Engineer: The site on our target, an Acidobacteriota [ribosomal protein bS18]-alanine N-acetyltransferase, combines a strand edge, greasy side chains and positive charges. How can an 83-residue minibinder satisfy them together?

Target: MNLANQRCFKRSESYSRKIFRHLLSHPKTIGYCAITSDNQLVAFIFATFDDDGTGHISTLGVLPEHRRKGLAKKLISHVEQMLVKKNITTVKLEVRVSNSEAQGLYRQLGYTIVQRLKSYYSDGEDGFLMVKSLV

Starting binder: QNYRILALRVEFDGEDKPDDEKVTEEYIDILEELIKEAGKVSAEERIKLVKEANKKAEKIAKEHPDHPMRLGEFLFGEDPEDQ

Computed backbone of the complex, before any changes:
Amino acid sequence: MNLANQRCFKRSESYSRKIFRHLLSHPKTIGYCAITSDNQLVAFIFATFDDDGTGHISTLGVLPEHRRKGLAKKLISHVEQMLVKKNITTVKLEVRVSNSEAQGLYRQLGYTIVQRLKSYYSDGEDGFLMVKSLV
Amino acid sequence: QNYRILALRVEFDGEDKPDDEKVTEEYIDILEELIKEAGKVSAEERIKLVKEANKKAEKIAKEHPDHPMRLGEFLFGEDPEDQ
């Protein structure tokens, strides 16, 4: 625990605040959130982009009880359309090699595996680098 | 049908997050208030909430011109597929 925690900062925070803090930690970030009618943030996507025409979907999450309802597909569509408006031509993302469901979704959306990333995740699991051309 | 999409565009010229956590917390407070209030009001009233949130973010940016972070325009209920 770092010194900031020893200064009695409250570290318990809402899901939405954690998401916003992550969004605000990266320059040149765009994001979209799905909100329920009772004002719960239940899904989100963040993407970063660079001047070389490359976008990166850095984070995508859907709360378990809201999965399999098309939210991830809708959020990816919003990000891709905004990246096109910013003249981004290529989008990349990483996915766990064990996550066959997410891999299937990305393939359906036009992403292809281009590289296996050794021990990419903090628990030592490999990732796949997946890429899509927006042009 | 039970979901609304809020566009959260954050664009700034900074390379890294600054050490001033208070400015970052002010931006987070704006975002938190926006999502907490948005479902309590009509669609027309949500437009006002978004405009007020954008004004608050602009004020913070003017008060902290050396802070690299700026919040972009917020949009609520946008769905490009509905166009």

Analyst: The starting binder pairs its first strand with the target's strand edge and lays a helix across target R17 and F20. All structures and binding outcomes here are computed, not measured.

Engineer: Round one is A7→G + L8→V. Binder A7 touches target Y32, and L8 touches F20 and L23. Is binding preserved?

Analyst: Preserved and improved, in the prediction, making this the current lead. G7 only grazes Y32; V8 leaves F20 but keeps L23 and the backbone bond to G31. Valine's preference for strands may help, though neither replacement is isolated.

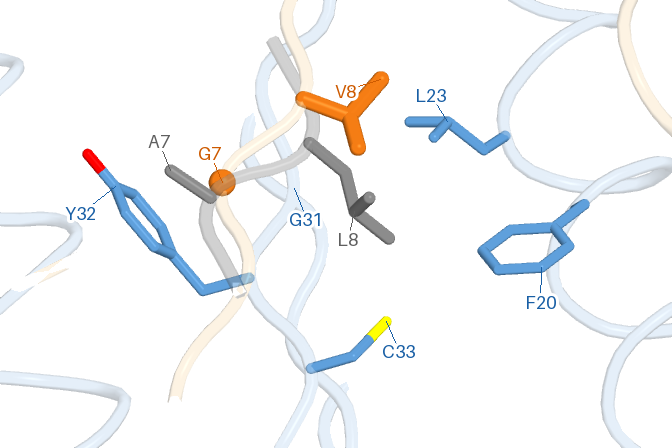
A7→G + L8→V near target F20, L23 and Y32, with old side chains gray, new ones orange and target residues blue. The close-ups each come from a single predicted structure, whose polar contacts are dashed; the description keeps to bonds found in a majority of the models.

Engineer: Next, Y3→W + K17→R + E78→S. Y3 nestles among target T36, V42, H66 and L71, hydrogen-bonding to H66; K17 brushes S25; E78 has a backbone bond with H78. True or false: this costs binding.

Analyst: False; predicted binding is retained, and the lead stays. W3 keeps only L71, R17 meets S25, and S78 loses steady contact. The lost hydrogen bonds seem dispensable here.

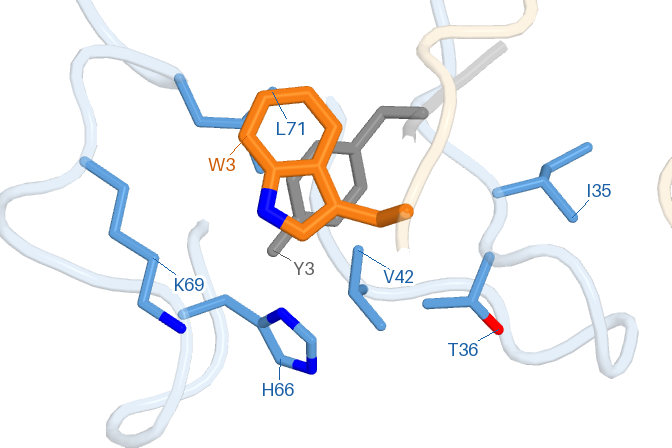
Y3→W beside target T36, V42, H66 and L71.

Engineer: Y3→S + I28→K changes that tyrosine and an isoleucine lying against target R17, F20, R21 and L24. Predict the effect on complex formation.

Analyst: It is predicted to be strongly disfavoured, with no reliable placement of the binder. Serine removes a ring and lysine brings positive charge toward the target's arginines; either could be responsible.

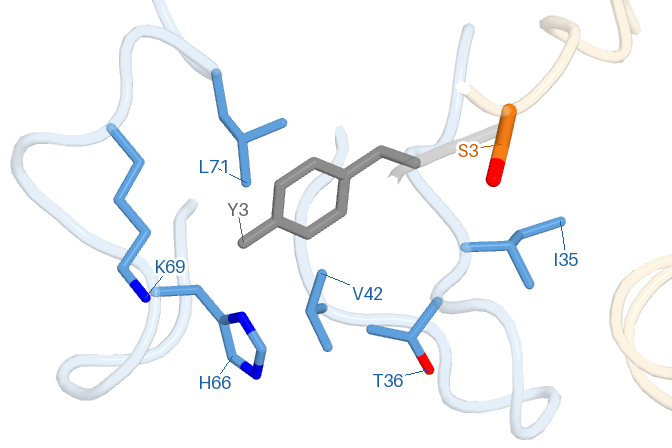
Y3→S, overlaid on the earlier pose, near target V42, H66 and L71.

Engineer: Does N2→Q + F12→V + K40→M give the target a stronger partner? F12 rests against target H26 and P27, while N2 skims I35 through S37 and K40 skims N39.

Analyst: No, an equivalent one by prediction, so the lead stands. V12 keeps P27, and Q2 and M40 remain peripheral. The ring at binder position 12 appears optional.

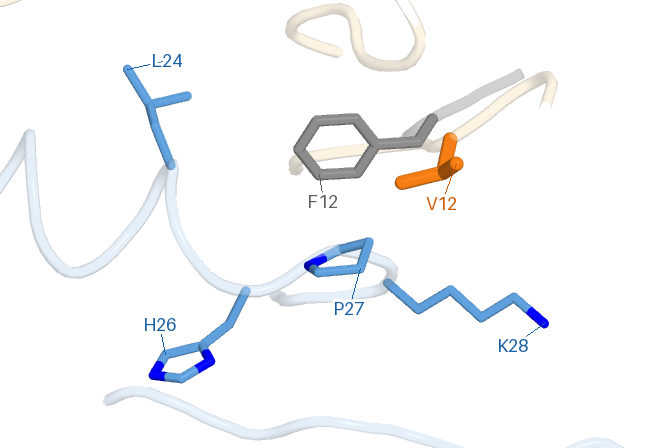
F12→V beside target H26 and P27.

Engineer: Tell me if Y3→N + V10→L + I28→M compromises binding. Besides Y3 and I28, this changes V10, which contacts target L23 and L24 and pairs with the K28 and T29 backbone.

Analyst: Yes, predicted binding is badly compromised, and the pose changes. L10 now pairs with target G31, N3 touches only T36, and M28 keeps R17 and F20. The strand seems to have slipped out of register.

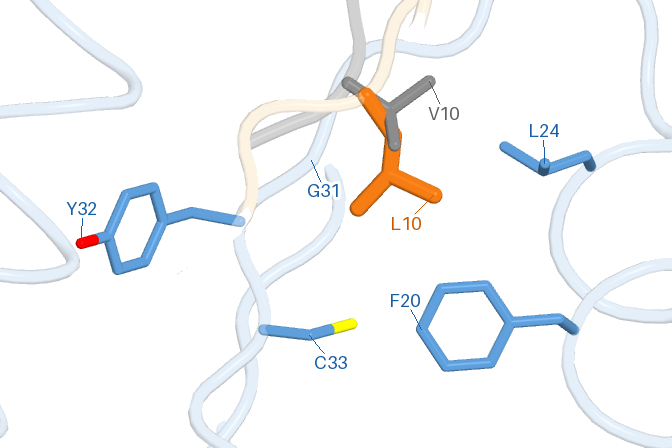
V10→L near target F20, L24 and G31, with the old binder overlaid on the new pose.

Engineer: Is E11→D + K36→S + G39→R a stronger binder? E11 grazes target K28 and K86; K36 and G39 bond to N39 through their backbones.

Analyst: No, it's predicted to be weaker. D11 has no lasting contact, and S36 and R39 touch N39 without those bonds. Glycine may allow a turn that arginine strains.

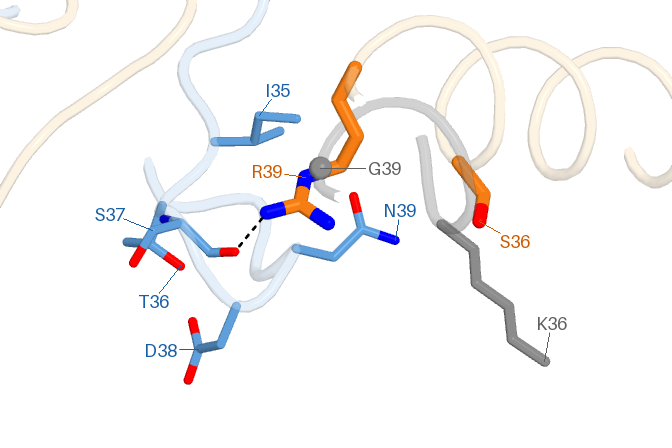
K36→S + G39→R around target N39.

Engineer: Is binding preserved with L31→R + E32→Y? L31 covers target F20; E32 touches F20, hydrogen-bonds to S14 and S16, and forms a salt bridge with R17.

Analyst: No, predicted binding is greatly reduced, and no dependable pose emerges. Putting charge against F20 while removing an acid beside R17 probably mismatches both surfaces.

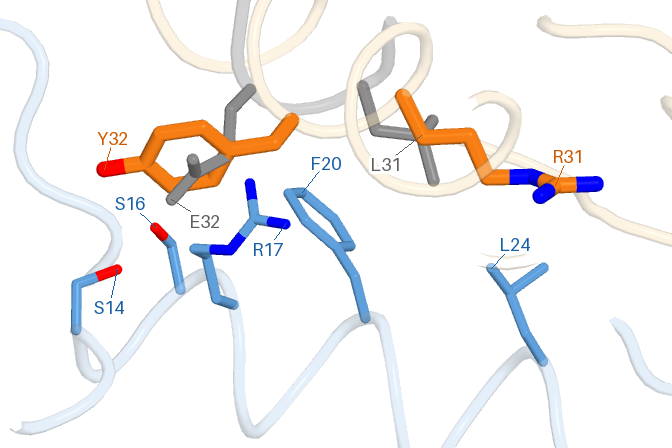
L31→R + E32→Y, overlaid on the earlier pose, near target S16, R17 and F20.

Engineer: True or false: R4→K + I35→V costs binding. Binder R4 pairs with the backbone of target I35, and the binder's own I35 touches target F20 and I35.

Analyst: False; it gains predicted binding and becomes the current lead. K4 keeps the pairing, and V35 adds target L41. Binder T24 also reaches L24, and K40's backbone bonds to N39. The smaller valine may let the helix settle closer, though K4 could contribute.

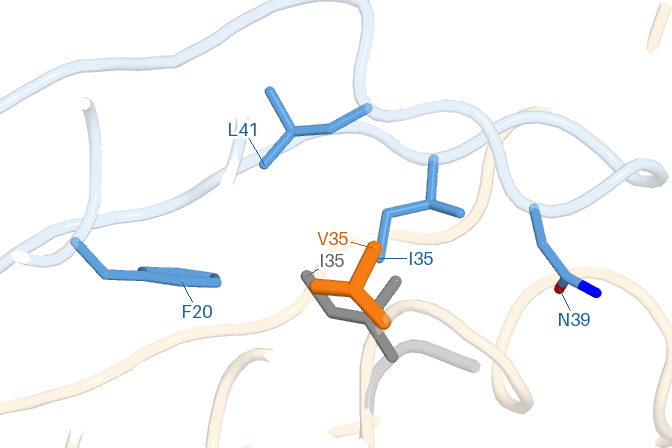
Binder I35→V among target F20, I35 and L41.

Engineer: Predict complex formation for V10→G + K17→R + G39→P. V10 contacts target L23 and L24, K17 lies against S25, and G39's backbone bonds to N39.

Analyst: It is predicted to be heavily disfavoured. G10 keeps backbone pairing with T29 but abandons the leucines, binder R17 loses steady contact, and positions 39 and 40 lose their bonds to N39. K17→R was tolerated earlier, so I suspect the missing valine or the proline, which has no backbone NH.

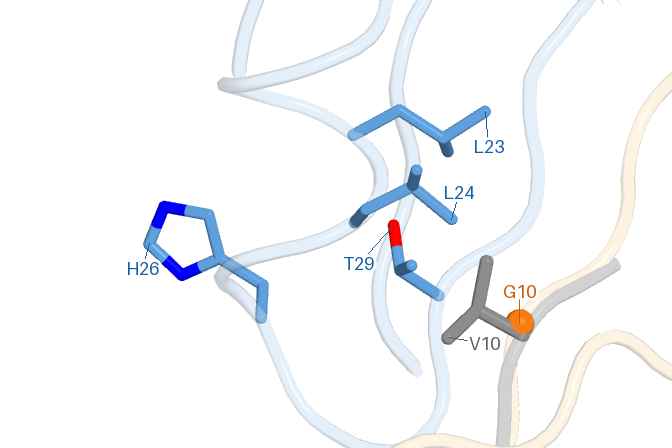
V10→G beside target L23, L24 and T29.

Engineer: Does F12→I + E32→Q + K36→Y make a stronger partner? F12 meets target H26 and P27, E32 bonds to S14, S16 and R17, and K36 to N39.

Analyst: No, a weaker one in the model. I12 keeps P27, Y36 keeps its backbone bond, and Q32 bonds to R17 but neither serine. Losing negative charge there is a plausible cause, since valine was tolerated at 12.

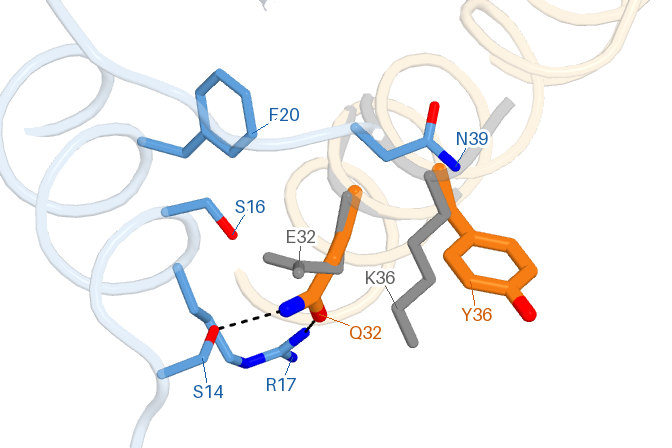
E32→Q + K36→Y near target S14, S16, R17 and N39.

Engineer: Tell me if R9→H + L31→A compromises binding. R9 touches target I30 and the like-charged K86; L31 sits against F20.

Analyst: Yes, severely, according to the prediction. H9 adds F49 and a hydrogen bond to K86, and A31 still touches F20. The contacts don't explain the drop, though alanine may cover that ring too thinly.

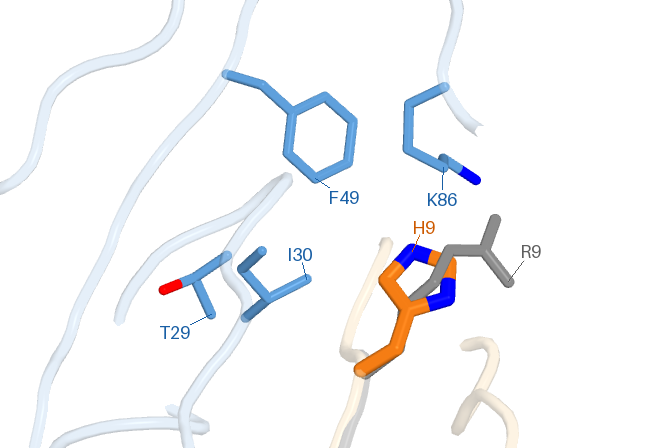
R9→H near target I30, F49 and K86.

Engineer: Is I5→L + L6→Q + K17→R stronger? I5 fits among target Y32, A34, L75 and H78; L6 touches I35 and pairs with C33; K17 meets S25.

Analyst: No, it's expected to bind far more weakly. L5 keeps only A34, Q6 touches I35 but loses the pairing, and binder R17 stays at S25. The strand probably depends on isoleucine's branched shape, a nonpolar position 6, or both.

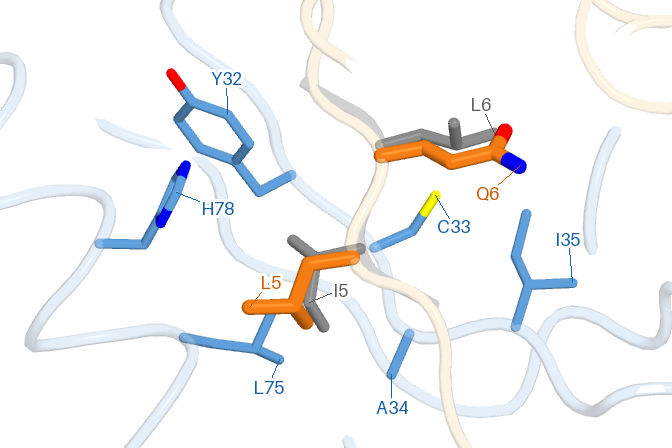
I5→L + L6→Q along target Y32, C33, A34 and I35.

Engineer: Is binding preserved with N2→M + K36→P? N2 lightly touches target I35 through S37, and K36's backbone bonds to N39.

Analyst: No, it's reduced in the prediction. Both new residues keep those contacts, so the cause is unclear. Proline might distort the binder's helix.

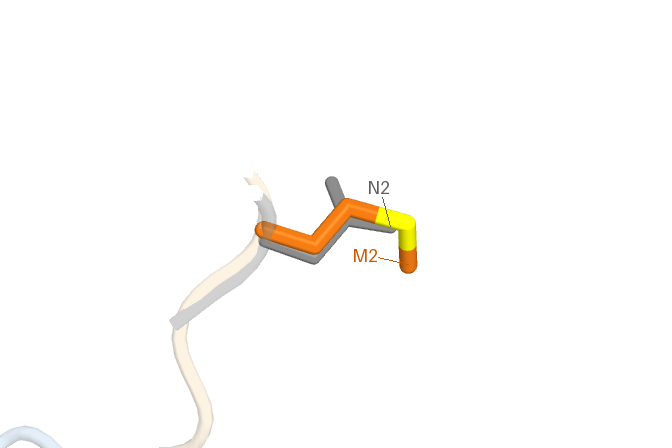
N2→M, with no target residue near enough to draw.

Engineer: True or false: F12→Y + I28→Y + L31→H costs binding. F12 adjoins target H26 and P27, I28 spans R17, F20, R21 and L24, and L31 meets F20.

Analyst: True, some predicted binding is lost. Y12 gains bonds to the L24 and P27 backbone, and H31 to S16. But Y28 leaves R21 and L24, and binder E25 loses its bridge to R21. Poorer helix fit may outweigh the new bonds.

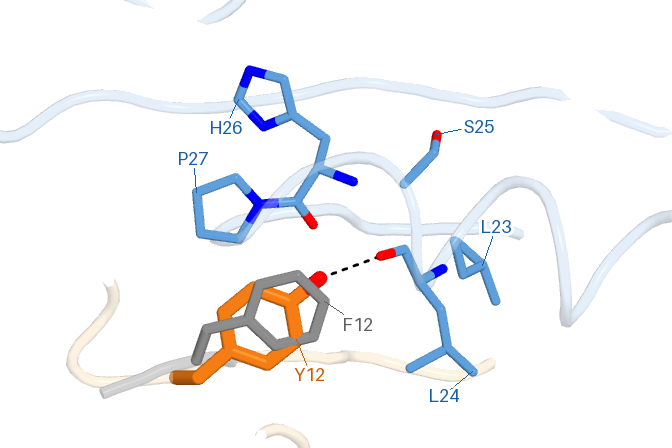
F12→Y beside target L24, H26 and P27.

Engineer: Predict complex formation for F12→R + L31→F + G72→M. F12 again starts at target H26 and P27, and L31 at F20; G72 has no stable contact.

Analyst: It is predicted to be favoured, and this becomes the current lead. R12 bonds to the L24 and P27 backbone, F31 lies against F20, and M72 brushes L24. Y12 made similar bonds in a weaker design, so the aromatic pairing may matter, but credit can't be divided.

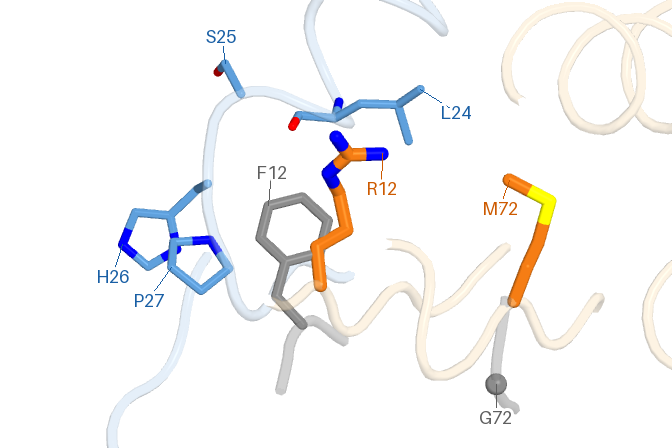
F12→R + G72→M near target L24 and P27.

Engineer: Does K4→D + R12→H + V35→I offer a stronger partner? K4 pairs with target I35, R12 bonds to L24 and P27, and V35 touches F20, I35 and L41.

Analyst: No, a much weaker one by prediction. D4 keeps its pairing, H12 touches P27 without the bonds, and binder I35 loses F20 and L41. That fits a preference for valine, although aspartate also suits strands poorly.

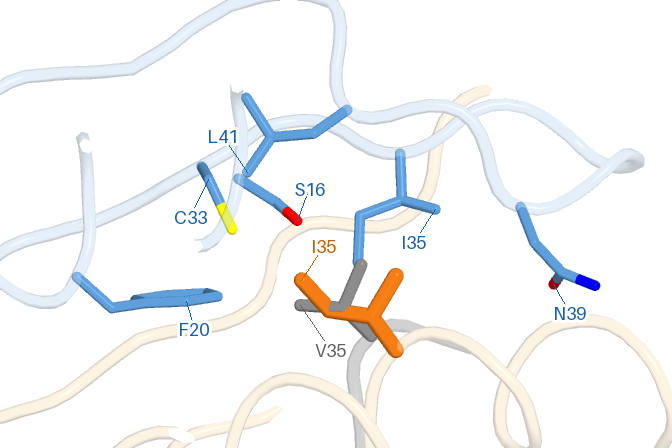
Binder V35→I near target F20, I35 and L41.

Engineer: Tell me if R9→S + A38→F compromises binding. R9 lies by target I30 and K86; A38 grazes I35 and N39.

Analyst: No, predicted binding is intact but no better, so the lead stays. S9 hydrogen-bonds to K86 and F38 meets I35, while binder I5 loses target L75. Gains and losses may cancel.

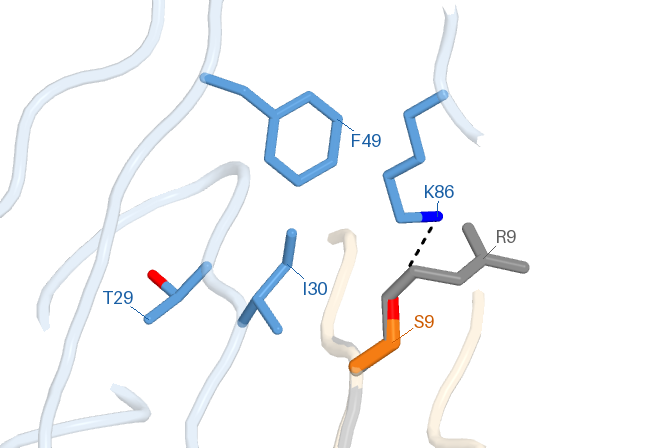
R9→S near target I30 and K86.

Engineer: Which design is best overall?

Analyst: The one carrying A7→G + L8→V, R4→K + I35→V and F12→R + L31→F + G72→M. It is predicted to bind far better than the start, with a confidently modelled interface.

Final binder: QNYKILGVRVERDGEDKPDDEKVTEEYIDIFEELVKEAGKVSAEERIKLVKEANKKAEKIAKEHPDHPMRLMEFLFGEDPEDQ

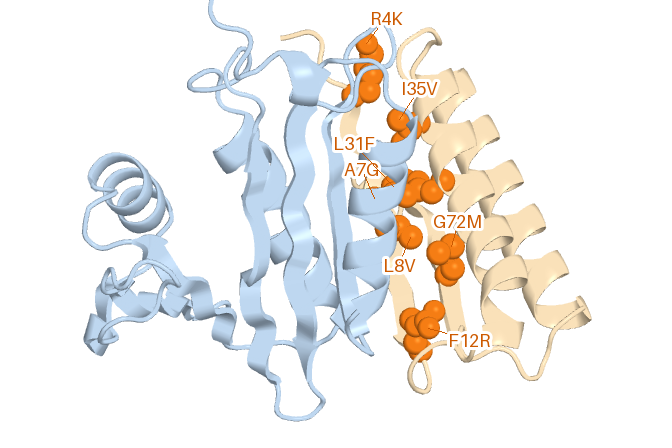
The final complex, target pale blue and binder pale orange, with side chains changed from the start as orange spheres.

Engineer: What does this target want from a binder?

Analyst: The predictions favor a strand paired along target P27 to I35, with branched, nonpolar binder residues: I5 toward target Y32 and L75, L6 against I35, and V8 and V10 toward L23. Binder position 3 seems to want an aromatic ring, while 9 and 12 accept more variety.

On the binder's helix, they favor hydrophobic I28, F31 and compact V35 around target F20 and L24, acidic E25, D29 and E32 facing target R17 and R21, and a G39 turn beside target N39.

They disfavour positive charge at binder 28 or 31, alanine at 31, removing the acid at 32, glycine or leucine at 10, and proline at 36 or 39. Since replacements always came in groups, each preference remains an inference.